# Side-chain changes in a nanobody designed against YubB

The target was the YubB ferredoxin-like domain-containing protein from Sulfobacillus.

Target sequence: MPNWCTNTLTITGPSSLVSQWAQTMQGSSVSWPDAGDADVVPAVLPLCFHRGVPIPADIVRQGFSPAGYDWCRRHWGTKWEPREFAENVPEVSVQPDGSATAFYRFDTAWSPPLAWLHTVAAHWPALTFALEYEEPDNAVSGDALWRDGQCVRRMAF

Starting nanobody, numbered sequentially along the chain: EVQLVESGGGLVQPGGSLRLSCAASGRLTNIYVIGWYRQAPGKGRELVAGIRVSGGRTGYADSVKGRFTISRDNAKNTLYLQMNSLRPEDTAVYYCAFRPRLTPDSSAEENDYWGQGTLVTVSS

The predicted pose of the binder on its target:
């Protein structure tokens, strides 16, 4: 069992674009041909790393161990799709100025999905992404902020 | 209702030291990180140093690591930034900030508490 990293993620911007982002990121991940316990991820996820940073088909064909594992660690920053979503994720609120915030809480294995967010934020420059993460057993914590497609704040504690 | 007041800025020569203070008053709840930011003329505001409220661990921007030290006093009402080996590029208005945790009803940064700032000028 990995140590679980708890993540709080917000996506803020024009209401229609936040909705489009949330819909785009909802979906199903890959099925690994060497499947075992690594395939216990639900068929449809409210936030799916594969939807934002797709695993190449040739990596999927090779299987999770070691090709998929190494690829996900490198390109997502964590080996598995998100887990342990709260009910009704994302929670969406509309701000007085007509912008919206989508709020996610989920766990990742060992580490936060910083590499995934670096790539996704660059593709959605009109959205602001904020991440807080914590893995208390190893005293790992931090936060990051992406604005205009770039990481503008990064703090590790 | 919450007020943050910075002090300790001034003019200093390169290689010198300053100690900034930030006095906090009012009801502060759900605070995740307290820290120092700076803004040089014509540039955006950048993070300098922070303390995670839970557990007290600190973090620093690479540009100040080894030269600046963030701390707070035992009463937890005052935040400090000890700045050593100052350089001309450290010239900026320095702000303290208290950042609440992210929540479903918040935009990033819109719920942060900020001081008015204190000017630090490093010139020969």
């Amino acid at each position: 069992m990995p140590n679980w990293c708890t993540n709080t993620l917000t996506i803020t911007g024009p209401s229609s674009l936040v909705s489009q982002w949330a819909q785009t990121m909802q979906g199903s991940s890959v099925s690994w041909p060497d499947a075992g316990d690594a395939d216990v991820v639900p068929a449809v996820l409210p936030l799916c790393f594969h939807r934002g940073v797709p695993i190449p088909a040739d990596i999927v064909r090779q299987g999770f161990s070691p090709a998929g594992y190494d690829w996900c660690r490198r390109h997502w920053g964590t080996k598995w799709e998100p887990r342990e979503f709260a009910e009704n994720v994302p929670e969406v609120s509309v701000q007085p100025d007509g912008s919206a915030t989508a709020f996610y809480r989920f766990d990742t294995a060992w580490s936060p999905p910083l590499a995934w967010l670096h790539t996704v934020a660059a593709h959605w420059p009109a959205l602001t992404f904020a991440l807080e993460y914590e893995e208390p057993d190893n005293a790992v914590s931090g936060d990051a902020l992406w604005r205009d497609g770039q990481c503008v704040r990064r703090m590790a504690f | 209702e919450v007020q943050l007041v910075e002090s300790g800025g001034g003019l200093v020569q390169p290689g010198g030291s300053l100690r900034l203070s930030c006095a906090a008053s009012g009801r502060l709840t759900n605070i995740y990180v307290i820290g120092w930011y700076r803004q040089a003329p014509g540039k955006g505001r950048e993070l300098v140093a922070g303390i995670r409220v839970s557990g007290g661990r600190t973090g620093y921007a690479d540009s100040v690591k080894g030269r600046f030290t963030i701390s707070r006093d035992n009463a937890k009402n005052t935040l400090y930034l000890q700045m050593n080996s100052l350089r001309p590029e450290d010239t900026a208005v320095y702000y303290c900030a208290f950042r609440p945790r992210l929540t479903p009803d918040s935009s990033a940064e819109e719920n942060d508490y900020w001081g008015q700032g204190t000017l630090v000028t490093v010139s020969s």

All structures and effects described here come from computational prediction, not measurement, and real binding may differ.

## Y32K

In the binder's CDR1, Y32 lay against target E132 and D143 and hydrogen-bonded to D143 and the G142 backbone. Replacing it with lysine greatly reduced predicted binding. The mutant had no reliable binding pose. Although lysine complements acidic neighbors in charge, it probably could not replace the ring's broad surface and precisely placed hydroxyl.

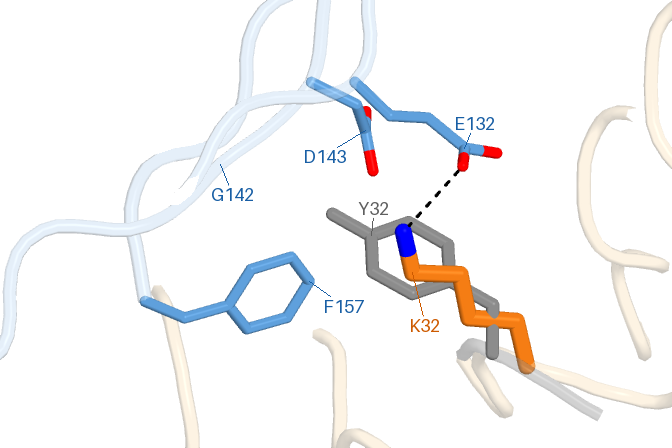
Y32K near target E132, G142 and D143, with the old side chain gray, the new one orange and target residues blue. Only one of the repeated predictions is pictured each time, with dashes for its possible hydrogen bonds; the description keeps to bonds found in a majority of the models.

## Y32A/E109N

This mutant removed the same tyrosine along with CDR3 residue E109, which touched target L145 and formed salt bridges with R147 and R153. Predicted binding was sharply reduced, and the complex could not be modelled with confidence. Alanine lacks the ring and asparagine the charge, so either loss, or both, could have been responsible.

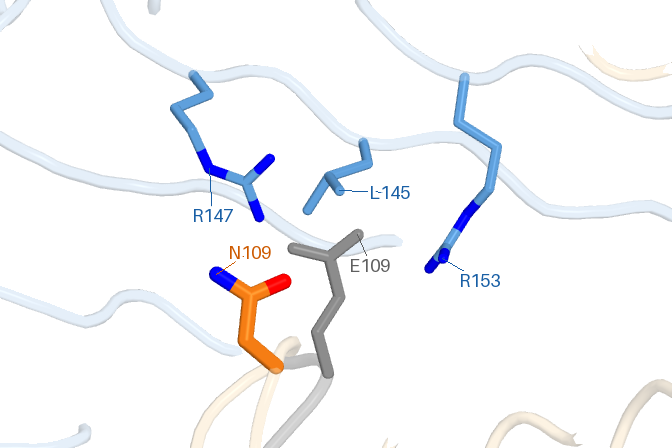
E109N near target L145, R147 and R153.

## V33T

V33, in CDR1, rested against the target's terminal F157. With threonine there, predicted binding was reduced. T33 kept that contact and binder S107 met target T12, but the neighboring Y32 lost its hydrogen bond to D143. A small shift in CDR1 may have been the cost.

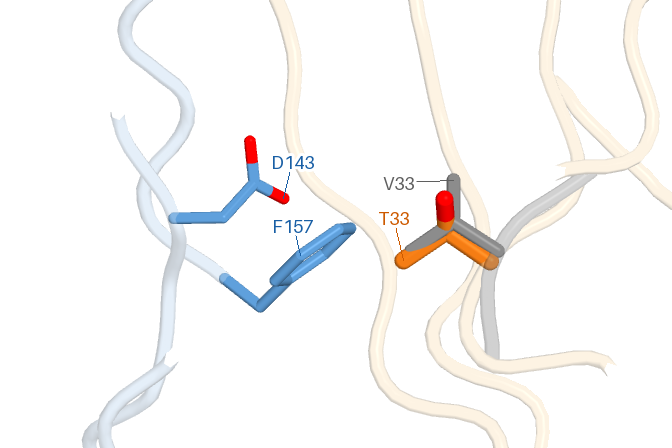
V33T near target D143 and F157.

## R101P/T103S

Within CDR3, R101 formed a salt bridge with target E132, while T103 only grazed target T10 and F103. The pair of changes improved predicted binding, and this mutant became the running best.

P101 merely brushed E132, S103 remained peripheral, and binder Y32 lost its bond to the G142 backbone, so the contacts did not explain the gain. Proline may have stiffened the loop in a useful shape, but neither change was tested alone.

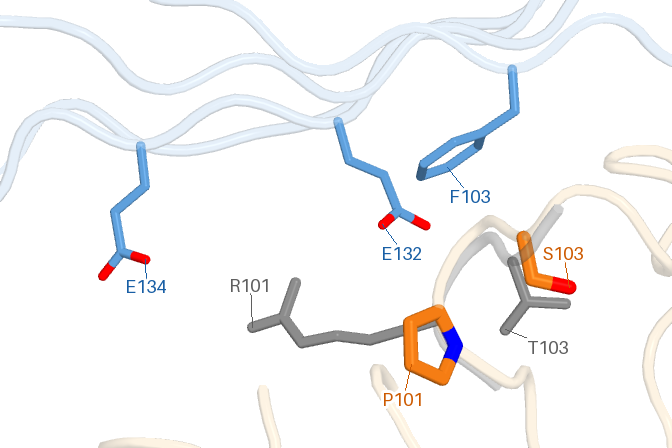
R101P/T103S near target F103, E132 and E134.

## P101K/D105S

In the running best, CDR3 residue P101 scarcely reached target E132, and D105 hydrogen-bonded to target S93. Predicted binding was reduced when they became lysine and serine.

K101 made no salt bridge, and S105 only skimmed S93 and Q95. Binder Y32 regained its G142 bond and R52 settled against target S141, but framework residue L47 lost its packing with target R153. A looser loop or the unreplaced hydrogen bond at position 105 could account for the decline.

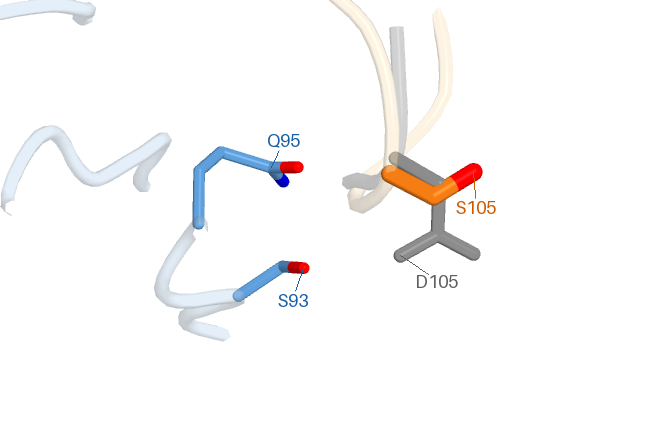
D105S near target S93 and Q95.

## G59N/S103K

G59, in CDR2, sat at the edge of target M155, A156 and F157, and CDR3 residue S103 lightly touched target T10, T101 and F103. This mutant showed greatly reduced predicted binding and no dependable pose. Both changes added bulk, perhaps where the target's surface left little room, although their effects could not be separated.

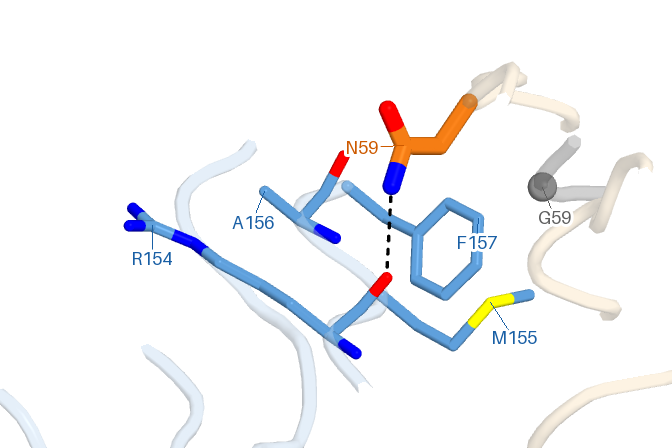
G59N near target R154, M155, A156 and F157.

## G50V

Another CDR2 glycine, G50, made only glancing contact with target F157. Valine caused a large reduction in predicted binding, leaving the binder's placement uncertain. The absence of a side chain here probably made room for the target's C-terminal end, which a branched residue would crowd.

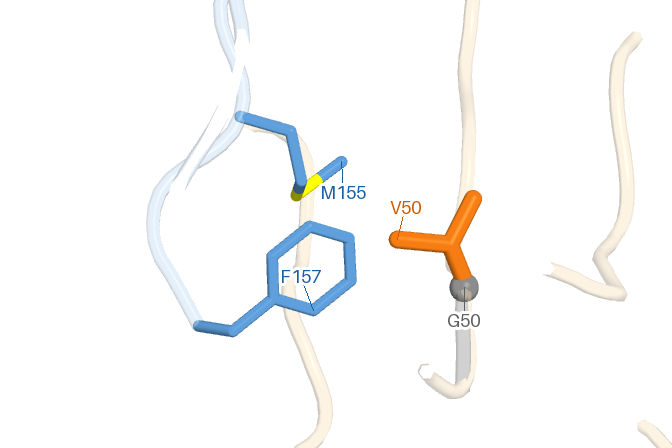
G50V, laid onto the earlier design's pose, near target M155 and F157.

## P104Y

P104, in the middle of CDR3, packed against target E91 and F103. Predicted binding was strongly reduced by tyrosine, and no convincing complex emerged. Proline offers a compact nonpolar ring and restrains the backbone, and a large aromatic residue probably reproduced neither the fit nor the loop shape.

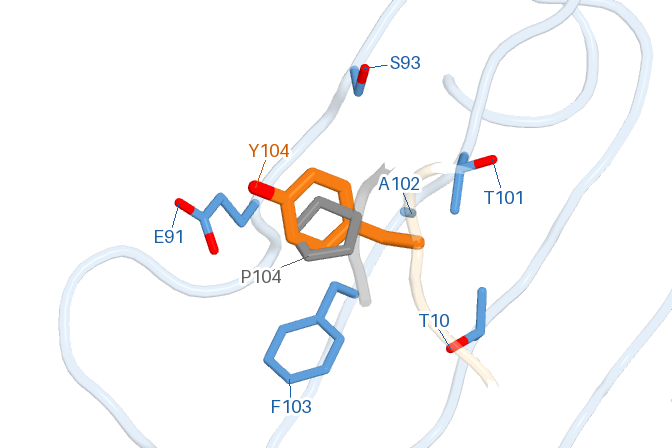
P104Y near target E91, S93, T101 and F103.

## L102S/P104R

This mutant altered P104 again, together with CDR3 residue L102, which nestled among target T8, T10, A130, L131 and E132 and made a backbone hydrogen bond to E132. The result was greatly reduced predicted binding.

S102 kept the backbone bond and added another to E132, but lost the leucine's packing. R104 still lay against E91 and F103, formed a salt bridge with E91 and bonded to S93 through its backbone. Binder E109 also paired with target R153. These polar gains apparently could not offset losing the leucine's nonpolar surface, the proline's rigidity, or both.

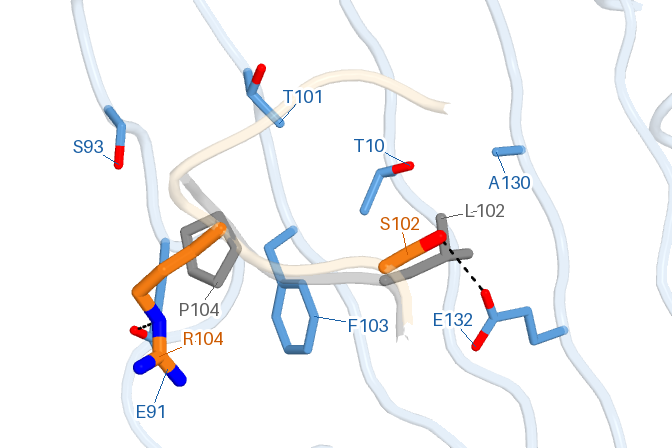
L102S/P104R near target T10, E91, S93, F103, A130 and E132.

## R52K/R99M

R52, in CDR2, formed a salt bridge with target E134, hydrogen-bonded to S141 and leaned on F157. R99, in CDR3, paired with target D143 while lying against the like-charged R153. Changing both reduced predicted binding severely, and no reliable pose remained. Methionine would remove the possible repulsion but also the salt bridge, and lysine lacks arginine's flat, multiply bonding head. Either change may have been costly.

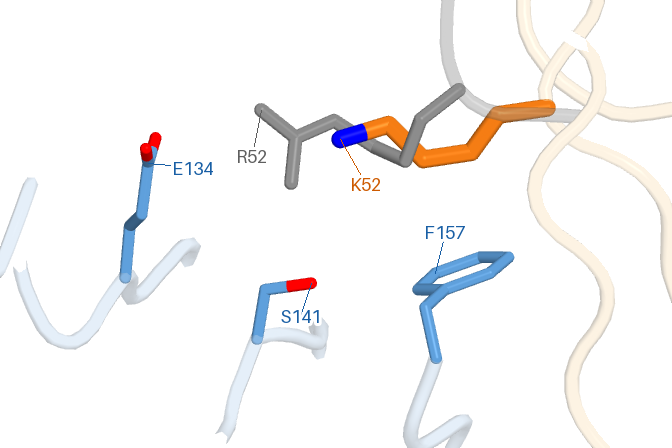
R52K near target E134, S141 and F157.

## D105Y

CDR3 residue D105, hydrogen-bonded to target S93, was next changed on its own. Tyrosine improved predicted binding and was carried forward in the running best.

Y105 hydrogen-bonded to target E91 instead. Elsewhere, binder Y32 recovered its G142 bond, S107 met target T12, and E109 formed a salt bridge with R153. Exchanging a negative charge near E91 for a long hydrogen-bond donor probably helped the loop to seat.

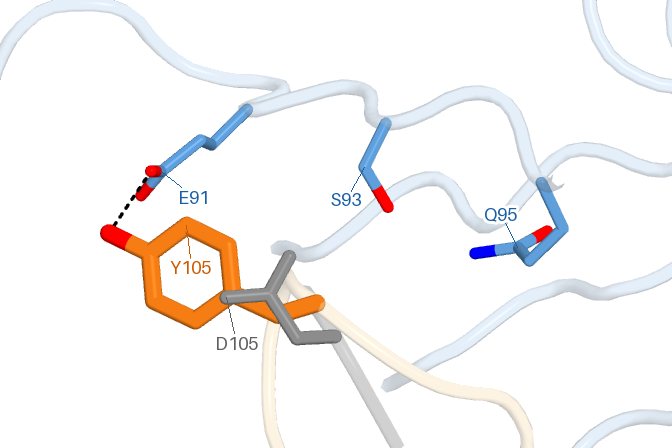
D105Y near target E91, S93 and Q95.

## G59L/R99L

Leucines replaced CDR2 residue G59, which bordered target M155 to F157, and CDR3 residue R99, which paired with target D143 beside R153. Predicted binding was heavily reduced, with no trustworthy pose. Crowding at position 59 and loss of the salt bridge were both plausible causes, but neither position was ever changed alone.

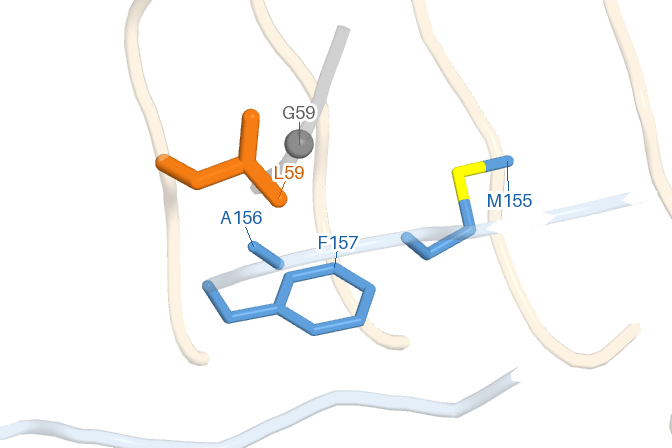
G59L near target M155, A156 and F157.

## S103G

Binder S103 had only marginal contact with target T10, T101 and F103. Glycine in its place reduced predicted binding.

G103 grazed the same residues, but contacts changed further along CDR3. Y105 lost its bond to target E91, S107 left T12, and E109 lost its salt bridge with R153, while Y105 and E109 gained packing against S93 and R147, respectively. Glycine's flexibility may have let the loop slip.

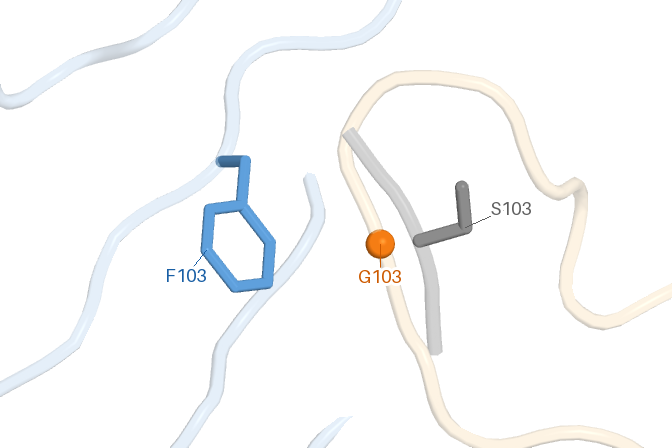
S103G near target F103.

## G50L

In the running best, CDR2 residue G50 lay just within reach of target M155 and F157. As with valine, leucine greatly reduced predicted binding and gave no credible pose. Both side chains could in principle pack against methionine and phenylalanine, so the likely problem was a lack of space.

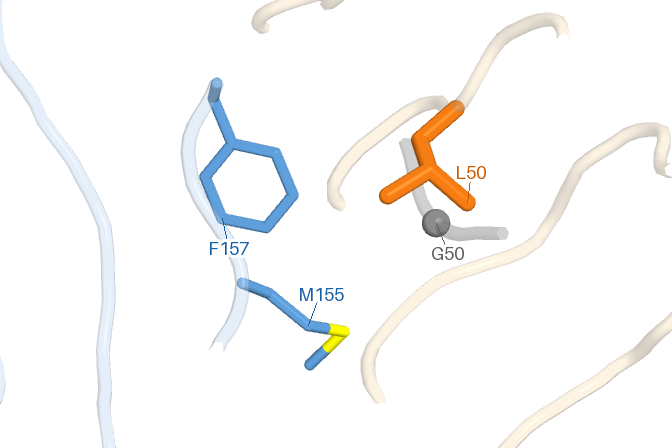
G50L near target M155 and F157.

## R57I

R57, in CDR2, lay against target F157 and hydrogen-bonded to its backbone. Predicted binding was essentially unchanged with isoleucine, and the running best was retained. I57 kept the packing without the bond, and binder R52 gained contact with target S141. Nonpolar contact seemed sufficient here.

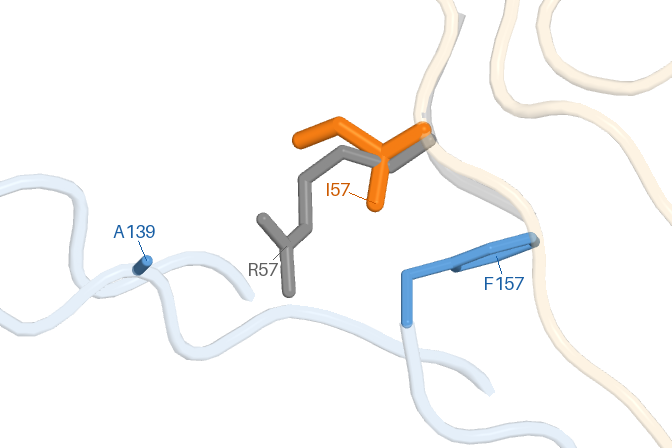
R57I near target A139 and F157.

## R57L

The same arginine, with its packing and backbone bond to target F157, was changed to leucine. This too left predicted binding about the same, and arginine stayed. L57 also rested on F157, suggesting that the position tolerated different aliphatic shapes and did not need a charge.

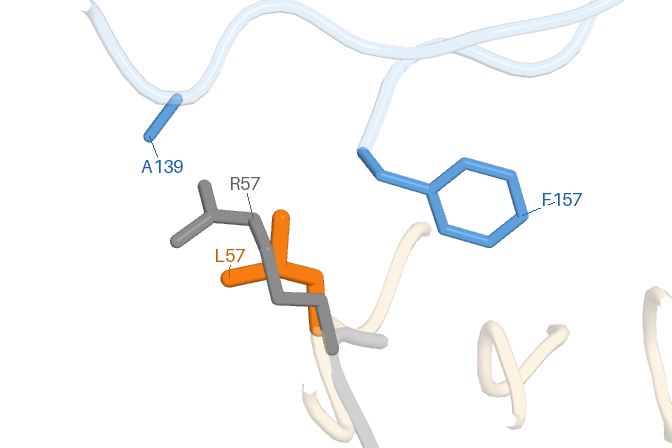
R57L near target A139 and F157.

## V33S/A108P

CDR1 residue V33 packed against target F157, whereas CDR3 residue A108 barely reached target T12, A130 and L145. Together, the changes improved predicted binding, making this mutant the running best.

P108 packed against A130 and L145. S33 largely withdrew from F157, but binder Y32 now touched that residue and, unlike in V33T, kept its bond to D143. Y105 also packed against target E91. Proline may have filled a nonpolar patch and steadied CDR3, while serine may have given Y32 room, though their contributions were not separated.

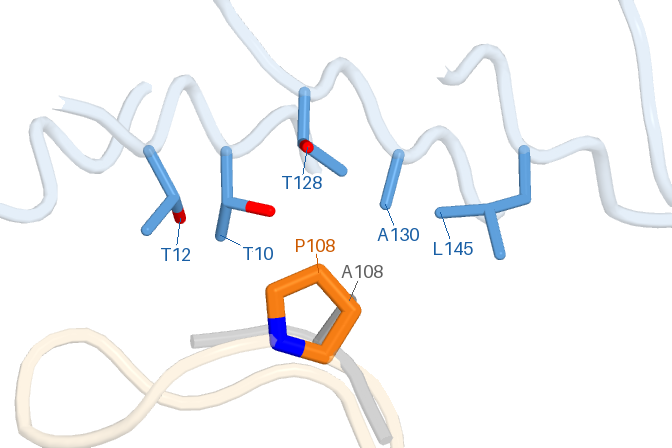
A108P near target T12, A130 and L145.

## Final design and the target's preferences

The best design overall carried V33S/R101P/T103S/D105Y/A108P. Its predicted binding was greatly improved over the start, and its interface was modelled with confidence.

Final sequence: EVQLVESGGGLVQPGGSLRLSCAASGRLTNIYSIGWYRQAPGKGRELVAGIRVSGGRTGYADSVKGRFTISRDNAKNTLYLQMNSLRPEDTAVYYCAFRPPLSPYSSPEENDYWGQGTLVTVSS

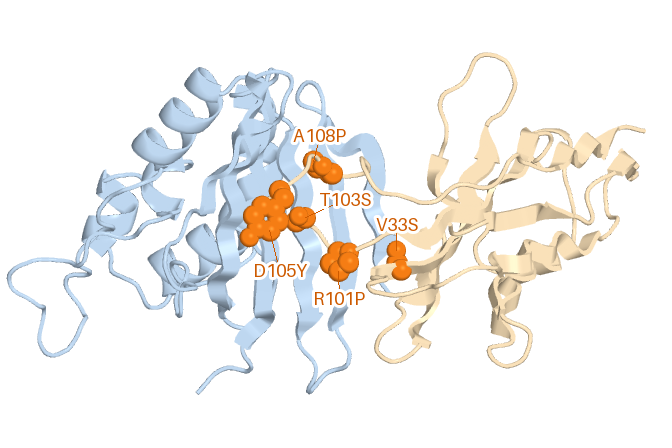
The final complex, with the target pale blue, the binder pale orange and side chains that differ from the start as orange spheres.

The predictions favored a well-braced CDR3 lying across the target's strands. It used a nonpolar L102 against target T8, T10 and A130 to E132, a compact P104 against E91 and F103, and P108 against A130 and L145. Tyrosine at binder position 105, bonding to target E91, was preferred to aspartate, and serine at 103 to glycine. A salt bridge from position 101 was dispensable.

Beside this loop, the predictions favored the ring and hydroxyl of binder Y32 at target E132, G142 and D143. Complementary charges surrounded it, with binder R52 at target E134, R99 at D143, and E109 at R147 and R153, although these were only changed in pairs. Framework L47 covered target R153 and M155, and binder position 57 accepted arginine, isoleucine or leucine against F157.

The predictions disfavored bulk at binder G50, and possibly G59, where the target's C-terminal end approached closely. They also argued against trading fitted nonpolar or aromatic side chains for polar ones merely to gain a salt bridge or hydrogen bond.